User: The target is a thioredoxin family protein from Sinorhizobium: MNSTIPNEHPMVTVKADASNFTEEVLKSAEPVLVNFSTEACPACEMSAPILEQIATALAGKVKVVNLNADENPELAAKYGVSSFPTLSIFKDGELAVADI

The starting binder is a nanobody: EVQLVESGGGLVQPGGSLTLSCAASGFTFSDYAMAWYRQAPGKKRELVAGILTDGSTLYMDSVKGRFTISRDNAKNSVYLQMNSLRAEDTAVYYCATFRYDVDLDTYYAKLTFLWGQGTLVTVSS

Co-folded model of the target and the binder:
Amino acid sequence: MNSTIPNEHPMVTVKADASNFTEEVLKSAEPVLVNFSTEACPACEMSAPILEQIATALAGKVKVVNLNADENPELAAKYGVSSFPTLSIFKDGELAVADI
Amino acid sequence: EVQLVESGGGLVQPGGSLTLSCAASGFTFSDYAMAWYRQAPGKKRELVAGILTDGSTLYMDSVKGRFTISRDNAKNSVYLQMNSLRAEDTAVYYCATFRYDVDLDTYYAKLTFLWGQGTLVTVSS
């Protein structure tokens, strides 16, 4: 699929996995928006281009991270993610939960 | 209540054309990204084309140059113009909608994804 974003602008979103989650998410000075996805997820296919727009629009306010739960099932389980895609906010090393 | 209703499917010969339509209701249509998915017998449902809120589009490689997605925000509708149809395009086509809600002050983040019931396109001699 061709992106409508010019090729001279690299993707803003970051790929996370078990090896870099602490550095990219837990130790981040910015809030981190983590998108948990899987390969067998039709909704996830549209997530990527929309998340790139969000990451660009919120540059400097939030870091946007993609995490493949098929490759990182223990991380998804640890944070209670059981449906996909799931979008979570981490701040100050912790999963932030909306007070509803 | 969010509703997506597809129409325009049917039987068409190879090389032919069809226009699919999707009427949306129950939400502020211009705030949502829209997409067409398809599912052929025995295959996974796959993204065919998408159109974002700013009008930018994306297409799967096998339909690029043959299919055109468009939206009409005044009519709350999204369309898929399908040209040069092939047998491999035979599938149920689904209209889908996408919205992200992110509020960093209240720690709110939600992805909304819904699709309709589908319309059958059969490409056969």

Where does it sit?

Advisor: It covers a largely hydrophobic helical stretch of the target, from Pro42 to Ile54, while its CDR3 loop reaches target strand residues Leu87 and Ile89. Numbering is sequential along each chain, not by an antibody scheme. All structures and outcomes here are computed, not measured.

User: Binder Tyr107 touches target Ile89, Lys91 and Ala96, with a hydrogen bond to Lys91. Any binding penalty from changing tyrosine 107 to lysine?

Advisor: None predicted, and no bonus either. Lysine keeps only target Ala96, while binder Leu58 picks up target Pro49. Tyrosine's hydrogen bond seems dispensable. The starting design remains the current lead.

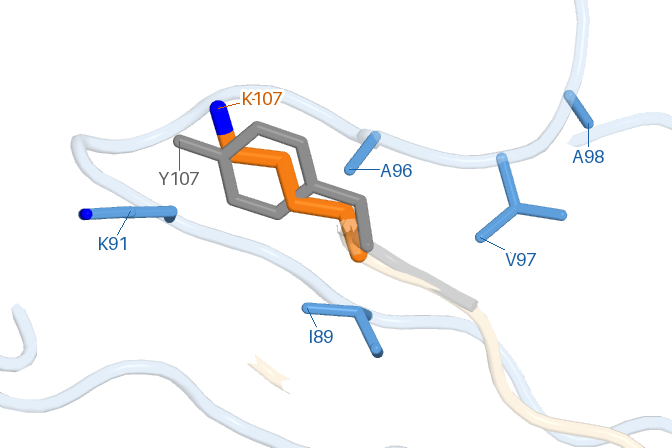
Tyrosine 107 to lysine near target Ile89, Lys91 and Ala96, with the old side chain gray, the new one orange and target residues blue. Only one of the repeated predictions is pictured each time, with dashes for its possible hydrogen bonds; the text counts only contacts that most of the models share.

User: Binder Asp101 has no steady target contact, and Phe113 touches target Ala43. Suppose we change aspartate 101 to isoleucine and phenylalanine 113 to glutamate. What happens to binding?

Advisor: It likely improves, and both edits enter the current lead. Neither position changes partners. Binder Tyr108 gains target Ala98, while binder Phe98 loses target Ile50. These contacts don't clearly explain the gain, and neither edit can take sole credit.

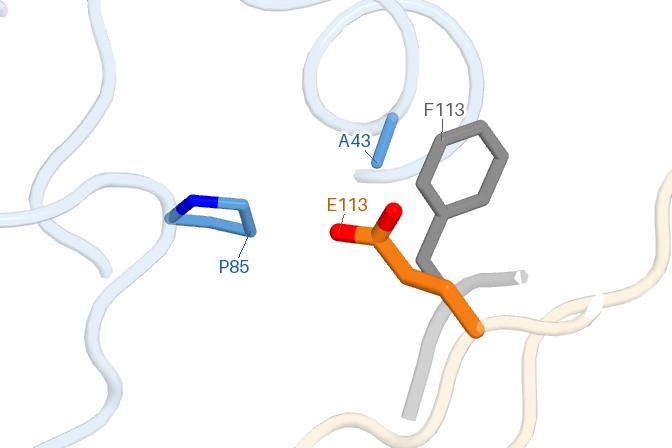
Phenylalanine 113 to glutamate near target Ala43 and Pro85.

User: In CDR2, Gly50 grazes target Met46 and Leu58 rests against it. How do glycine 50 to isoleucine and leucine 58 to glutamine together affect recognition?

Advisor: Predicted recognition suffers badly. The new isoleucine touches target Met46 and Pro49, and the glutamine sits against Pro49. Binder Thr53 replaces Asp54 in bonding to target Gln53. Crowding or lost hydrophobic cover could be responsible.

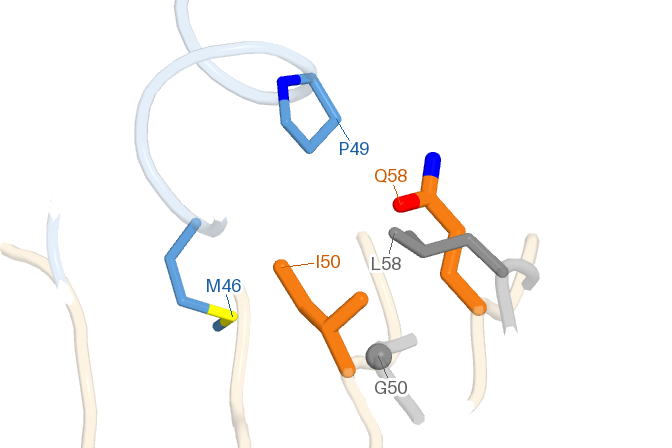
Glycine 50 to isoleucine and leucine 58 to glutamine near target Met46 and Pro49.

User: Binder Leu52 lies against target Pro49 and Gln53. Tag leucine 52 to histidine: better, worse or tie.

Advisor: Worse, by prediction. Histidine contacts target Met46 and Pro49. Some neighbours gain contacts, but binder Ala33 and Ala35 lose their packing, and Tyr37 loses its hydrogen bond to the target's Pro42 backbone. The polar ring may unsettle the fit along the helix.

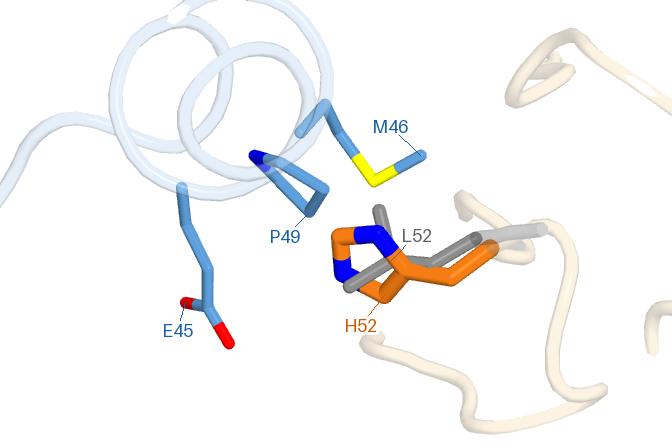
Leucine 52 to histidine near target Glu45, Met46 and Pro49, with the old binder laid onto the new pose.

User: Starting from the same leucine contacts, any penalty from leucine 52 to phenylalanine?

Advisor: Neither penalty nor bonus is predicted, so leucine stays. The ring covers target Met46, Pro49 and Ile50, but binder Asp54 loses its bond to target Gln53, and binder Leu58 leaves target Met46. Gains and losses may cancel.

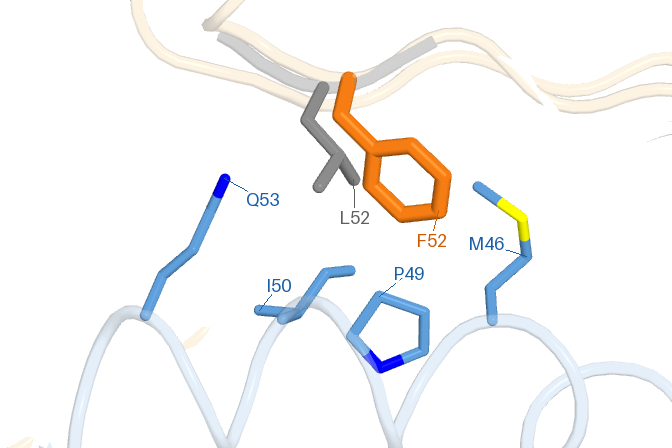
Leucine 52 to phenylalanine near target Met46, Pro49, Ile50 and Gln53.

User: In the current lead, Tyr107 touches target Pro31, Ile89, Lys91 and Ala96. Suppose this round changes tyrosine 107 to alanine. What happens?

Advisor: Binding probably weakens. Alanine reaches only target Ile89, apparently giving up the ring's broad contact with nothing in return.

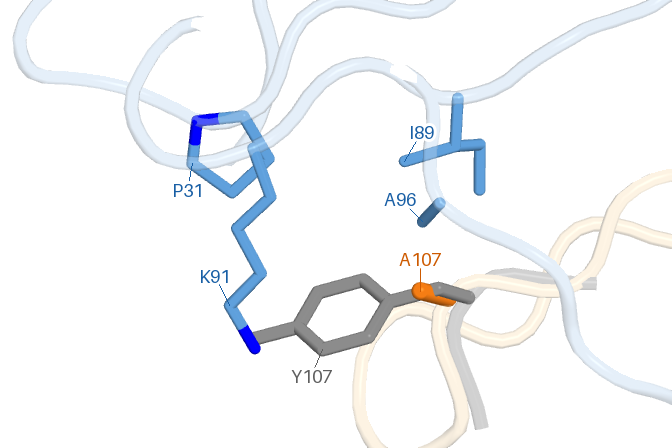
Tyrosine 107 to alanine near target Pro31, Ile89, Lys91 and Ala96.

User: Binder Leu58 touches target Met46, while binder Val102 just brushes target Leu33, Ile54 and Leu58. Help me understand how leucine 58 to glutamate with valine 102 to tyrosine affects recognition.

Advisor: It suffers severely in the prediction, which gives no reliable placement of the binder and so no contacts to interpret. A charge beside methionine or an oversized ring could each be at fault.

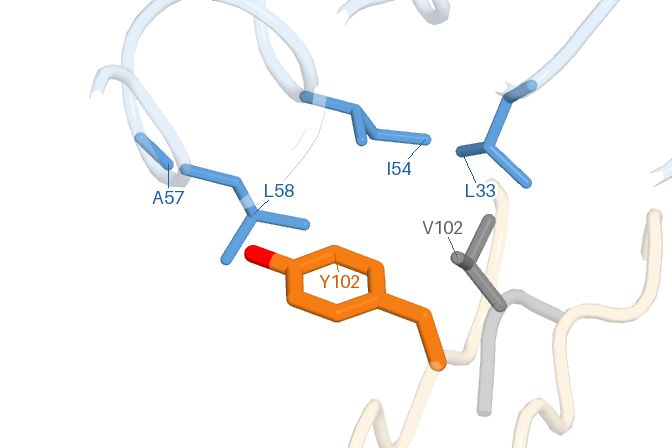
Valine 102 to tyrosine near target Leu33, Ile54, Ala57 and Leu58.

User: Ala33 in CDR1 touches target Ile50. Is alanine 33 to isoleucine better, worse or a tie?

Advisor: Far worse, as modelled. Isoleucine touches both Met46 and Ile50 of the target. Elsewhere, contacts form with target Ser47 and Lys91 and break with Glu45 and Ala98. The branched side chain may be too large for this close approach, shifting the binder.

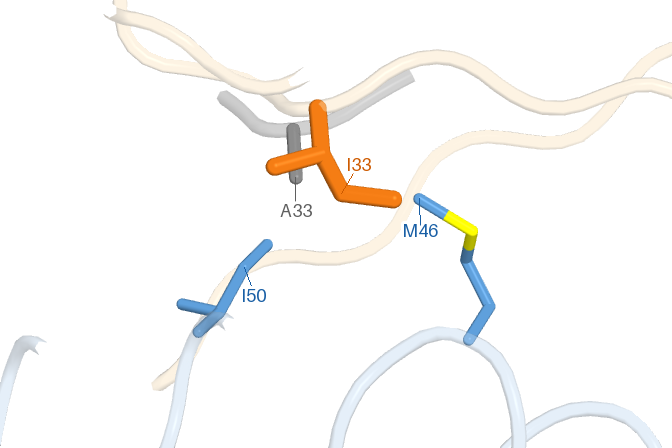
Alanine 33 to isoleucine near target Met46 and Ile50.

User: Binder Tyr107 still contacts target Pro31, Ile89, Lys91 and Ala96. Any penalty from tyrosine 107 to glycine?

Advisor: None; it's a predicted bonus, and this becomes the current lead. Glycine hardly meets the target, but the backbones of binder Leu104 and Asp105 now hydrogen-bond to target Lys91. Binder Val102 gains target Leu33, though Asp54 releases target Gln53. Since alanine fares worse than tyrosine, the benefit probably comes from glycine's backbone freedom letting the loop resettle.

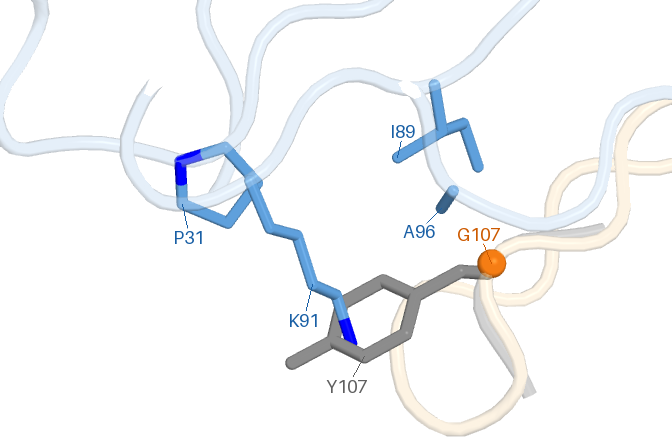
Tyrosine 107 to glycine near target Pro31, Ile89, Lys91 and Ala96.

User: Binder Met34 only skims target Met46. What would happen to binding with methionine 34 to tyrosine?

Advisor: Probably little change, so methionine stays. Tyrosine also only skims that residue, and binder Asp54 regains its bond to target Gln53. This side chain likely points away from the interface.

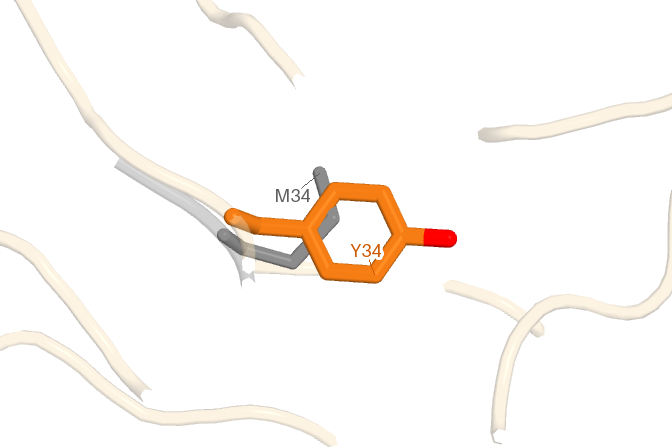
Methionine 34 to tyrosine, with no target residue close enough to draw.

User: Next door, binder Ala35 rests on target Met46. I wonder how alanine 35 to glycine affects recognition.

Advisor: Recognition is predicted to suffer. Target Met46 loses contact with this position and with binder Tyr37 and Leu58, although Asp54 again bonds to target Gln53. One methyl group seems to help hold the pocket around the methionine together.

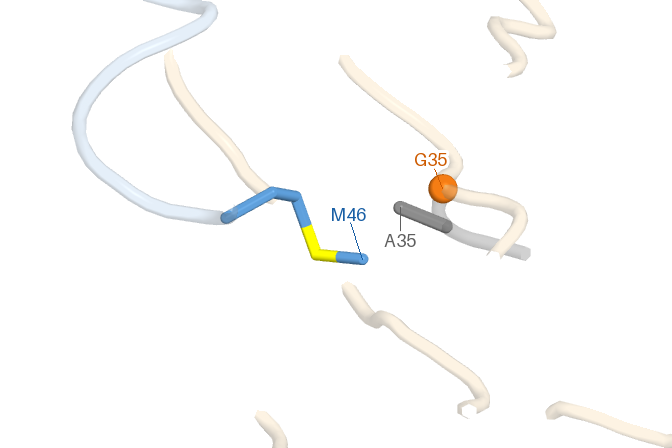
Alanine 35 to glycine near target Met46.

User: Binder Leu104 touches target Lys61 and Val62, and both it and Asp105 bond to target Lys91 through their backbones. Tag leucine 104 to isoleucine plus aspartate 105 to glycine: better, worse or tie.

Advisor: A predicted tie, so neither is kept. Those contacts all survive, and isoleucine adds target Pro31. Backbone bonds plausibly explain the tolerance, since they need no particular side chain.

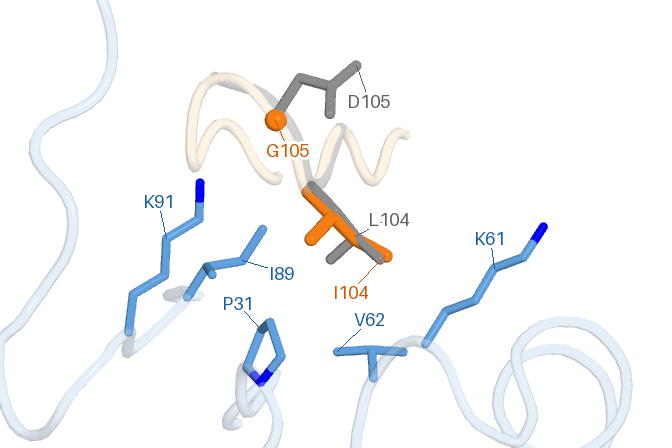
Leucine 104 to isoleucine and aspartate 105 to glycine near target Pro31, Lys61, Val62 and Lys91.

User: Binder Leu52 still meets target Pro49 and Gln53. Any penalty from leucine 52 to isoleucine?

Advisor: Yes, a predicted penalty. Isoleucine keeps both partners, but binder Tyr37 loses target Met46 and binder Val102 loses target Leu33. Branching nearer the backbone may nudge the binder out of its fit.

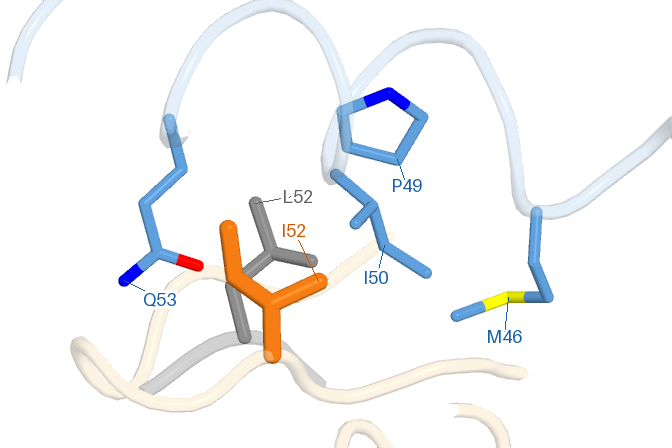
Leucine 52 to isoleucine near target Pro49 and Gln53.

User: Phe98 in CDR3 currently touches target Ala43, Met46 and Ile50. Suppose we change phenylalanine 98 to asparagine. What happens to binding?

Advisor: It probably weakens sharply, and no dependable bound arrangement emerges. A small polar amide is presumably a poor substitute for a ring against this hydrophobic helix face.

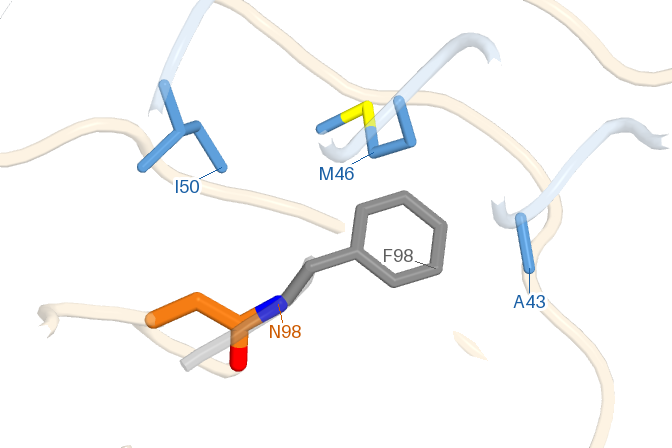
Phenylalanine 98 to asparagine near target Ala43, Met46 and Ile50.

User: Binder Gly107 lightly brushes target Ile89, Lys91, Ala96 and Val97. What does glycine 107 to phenylalanine do to recognition?

Advisor: Modelled recognition suffers. The ring lies against target Pro31, Ile89, Lys91 and Ala96, but both backbone bonds to Lys91 vanish, as does binder Val102's contact with target Leu33. This supports the idea that loop shape outweighs side-chain packing here.

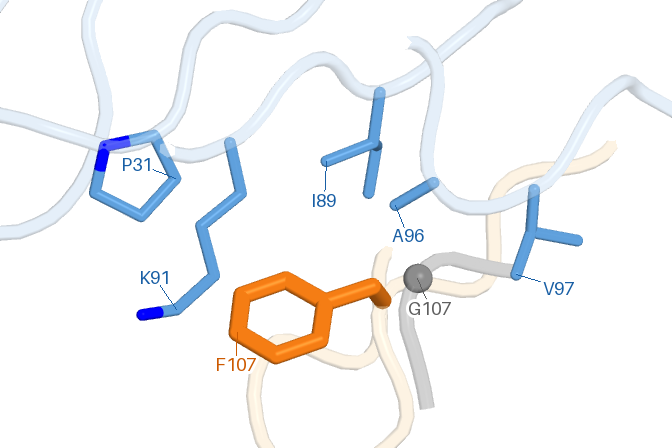
Glycine 107 to phenylalanine near target Pro31, Ile89, Lys91 and Ala96.

User: Binder Tyr100 touches target Ser47, Ile50, Leu51, Ile54 and Leu87, hydrogen-bonding to the serine. Tag tyrosine 100 to isoleucine: better, worse or tie.

Advisor: Better, by prediction, and it joins the current lead. Isoleucine keeps the same partners without the hydrogen bond. Binder Val102 moves from target Leu33 to Ile54, and binder Asp54 regains target Gln53, while binder Asp105 and Glu113 lose their contacts. A compact aliphatic group may suit this greasy pocket better than a phenol.

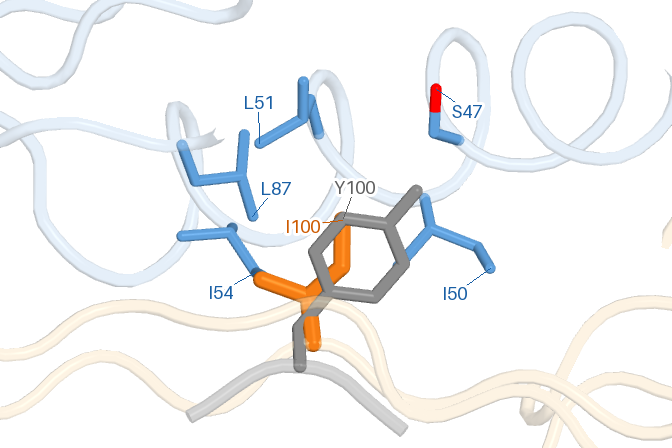
Tyrosine 100 to isoleucine near target Ser47, Ile50, Leu51, Ile54 and Leu87.

User: With binder Leu52 against target Pro49 and Gln53, any penalty from leucine 52 to asparagine?

Advisor: Yes, a penalty is expected. Asparagine hydrogen-bonds to target Gln53 but leaves Pro49, which binder Leu58 picks up. The new bond probably fails to repay the loss of leucine's packing.

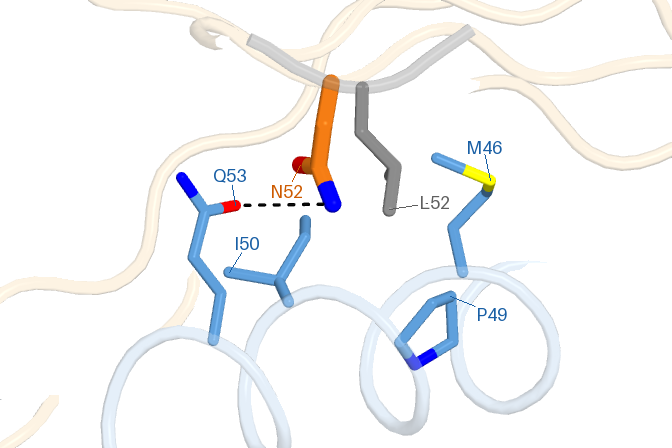
Leucine 52 to asparagine near target Pro49 and Gln53.

User: Binder Ile100 fills that greasy pocket, while Leu104 touches target Lys61 and Val62 and bonds to Lys91. Suppose we change isoleucine 100 to arginine and leucine 104 to glutamine. What happens?

Advisor: Binding likely weakens greatly, with no trustworthy model of the complex. Burying arginine's charge is a plausible cause, though this round cannot separate the edits.

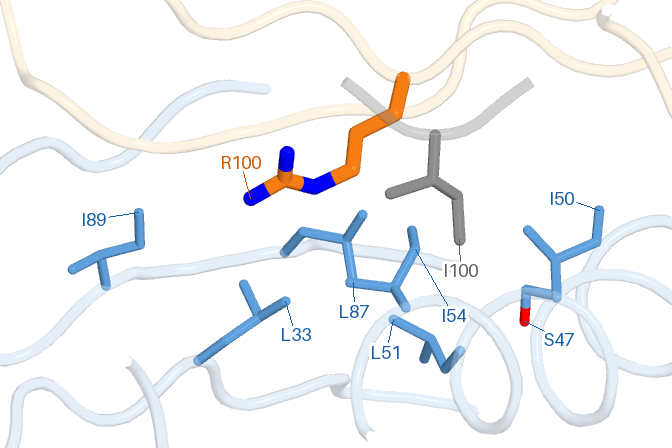
Isoleucine 100 to arginine near target Ile50, Leu51, Ile54 and Leu87, with the variant laid onto the earlier design's pose.

User: Binder Phe98 now touches target Ala43 and Met46. How does phenylalanine 98 to arginine affect recognition?

Advisor: Predicted recognition suffers heavily. Arginine reaches target Ala43, Met46 and Ile50, and binder Tyr108 gains target Ile100, but binder Tyr37 and Trp115 lose target Met46 and Pro42, respectively. As with asparagine, a polar group seems ill suited to this surface.

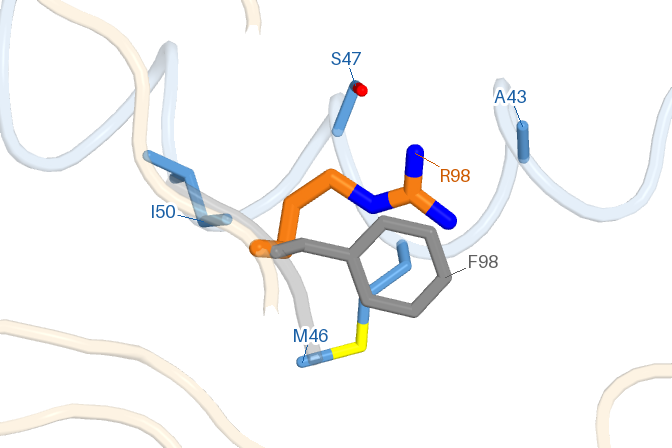
Phenylalanine 98 to arginine near target Ala43, Met46, Ser47 and Ile50.

User: Which design ranks best overall?

Advisor: The one combining tyrosine 100 to isoleucine, aspartate 101 to isoleucine, tyrosine 107 to glycine and phenylalanine 113 to glutamate. Its predicted binding is far better than the starting design's, and its interface is confidently modelled.

Its sequence is: EVQLVESGGGLVQPGGSLTLSCAASGFTFSDYAMAWYRQAPGKKRELVAGILTDGSTLYMDSVKGRFTISRDNAKNSVYLQMNSLRAEDTAVYYCATFRIIVDLDTGYAKLTELWGQGTLVTVSS

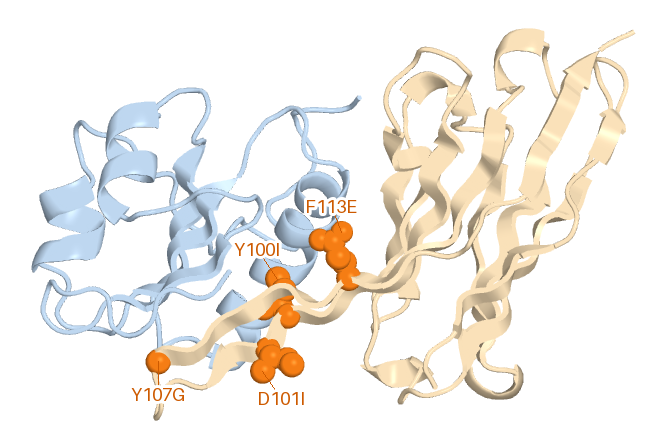
The final complex, with the target pale blue, the binder pale orange and side chains that differ from the start as orange spheres.

User: What does this target want from a binder?

Advisor: The predictions favor closely fitted hydrophobic side chains along its helical stretch. Binder Phe98 supplies a ring against target Ala43 and Met46, and binder Ile100 fills the pocket between target Ile50, Leu51, Ile54 and Leu87. Binder positions 33 and 35 suit alanine, and position 52 suits leucine, with phenylalanine about equal. Framework Tyr37, Leu47 and Trp115 cover the region from target Pro42 to Met46, though no round tests them.

Further along CDR3, the predictions favor glycine at 107, which appears to let the Leu104 backbone bond to target Lys91. Binder Ile101 and Glu113 are supported only as a pair.

They argue against polar or charged residues at binder position 98 and probably a charge at 100, along with bulk at 33, glycine at 35, and histidine, asparagine or isoleucine at 52. Extra contacts at one residue are a poor guide when they disturb the fit elsewhere.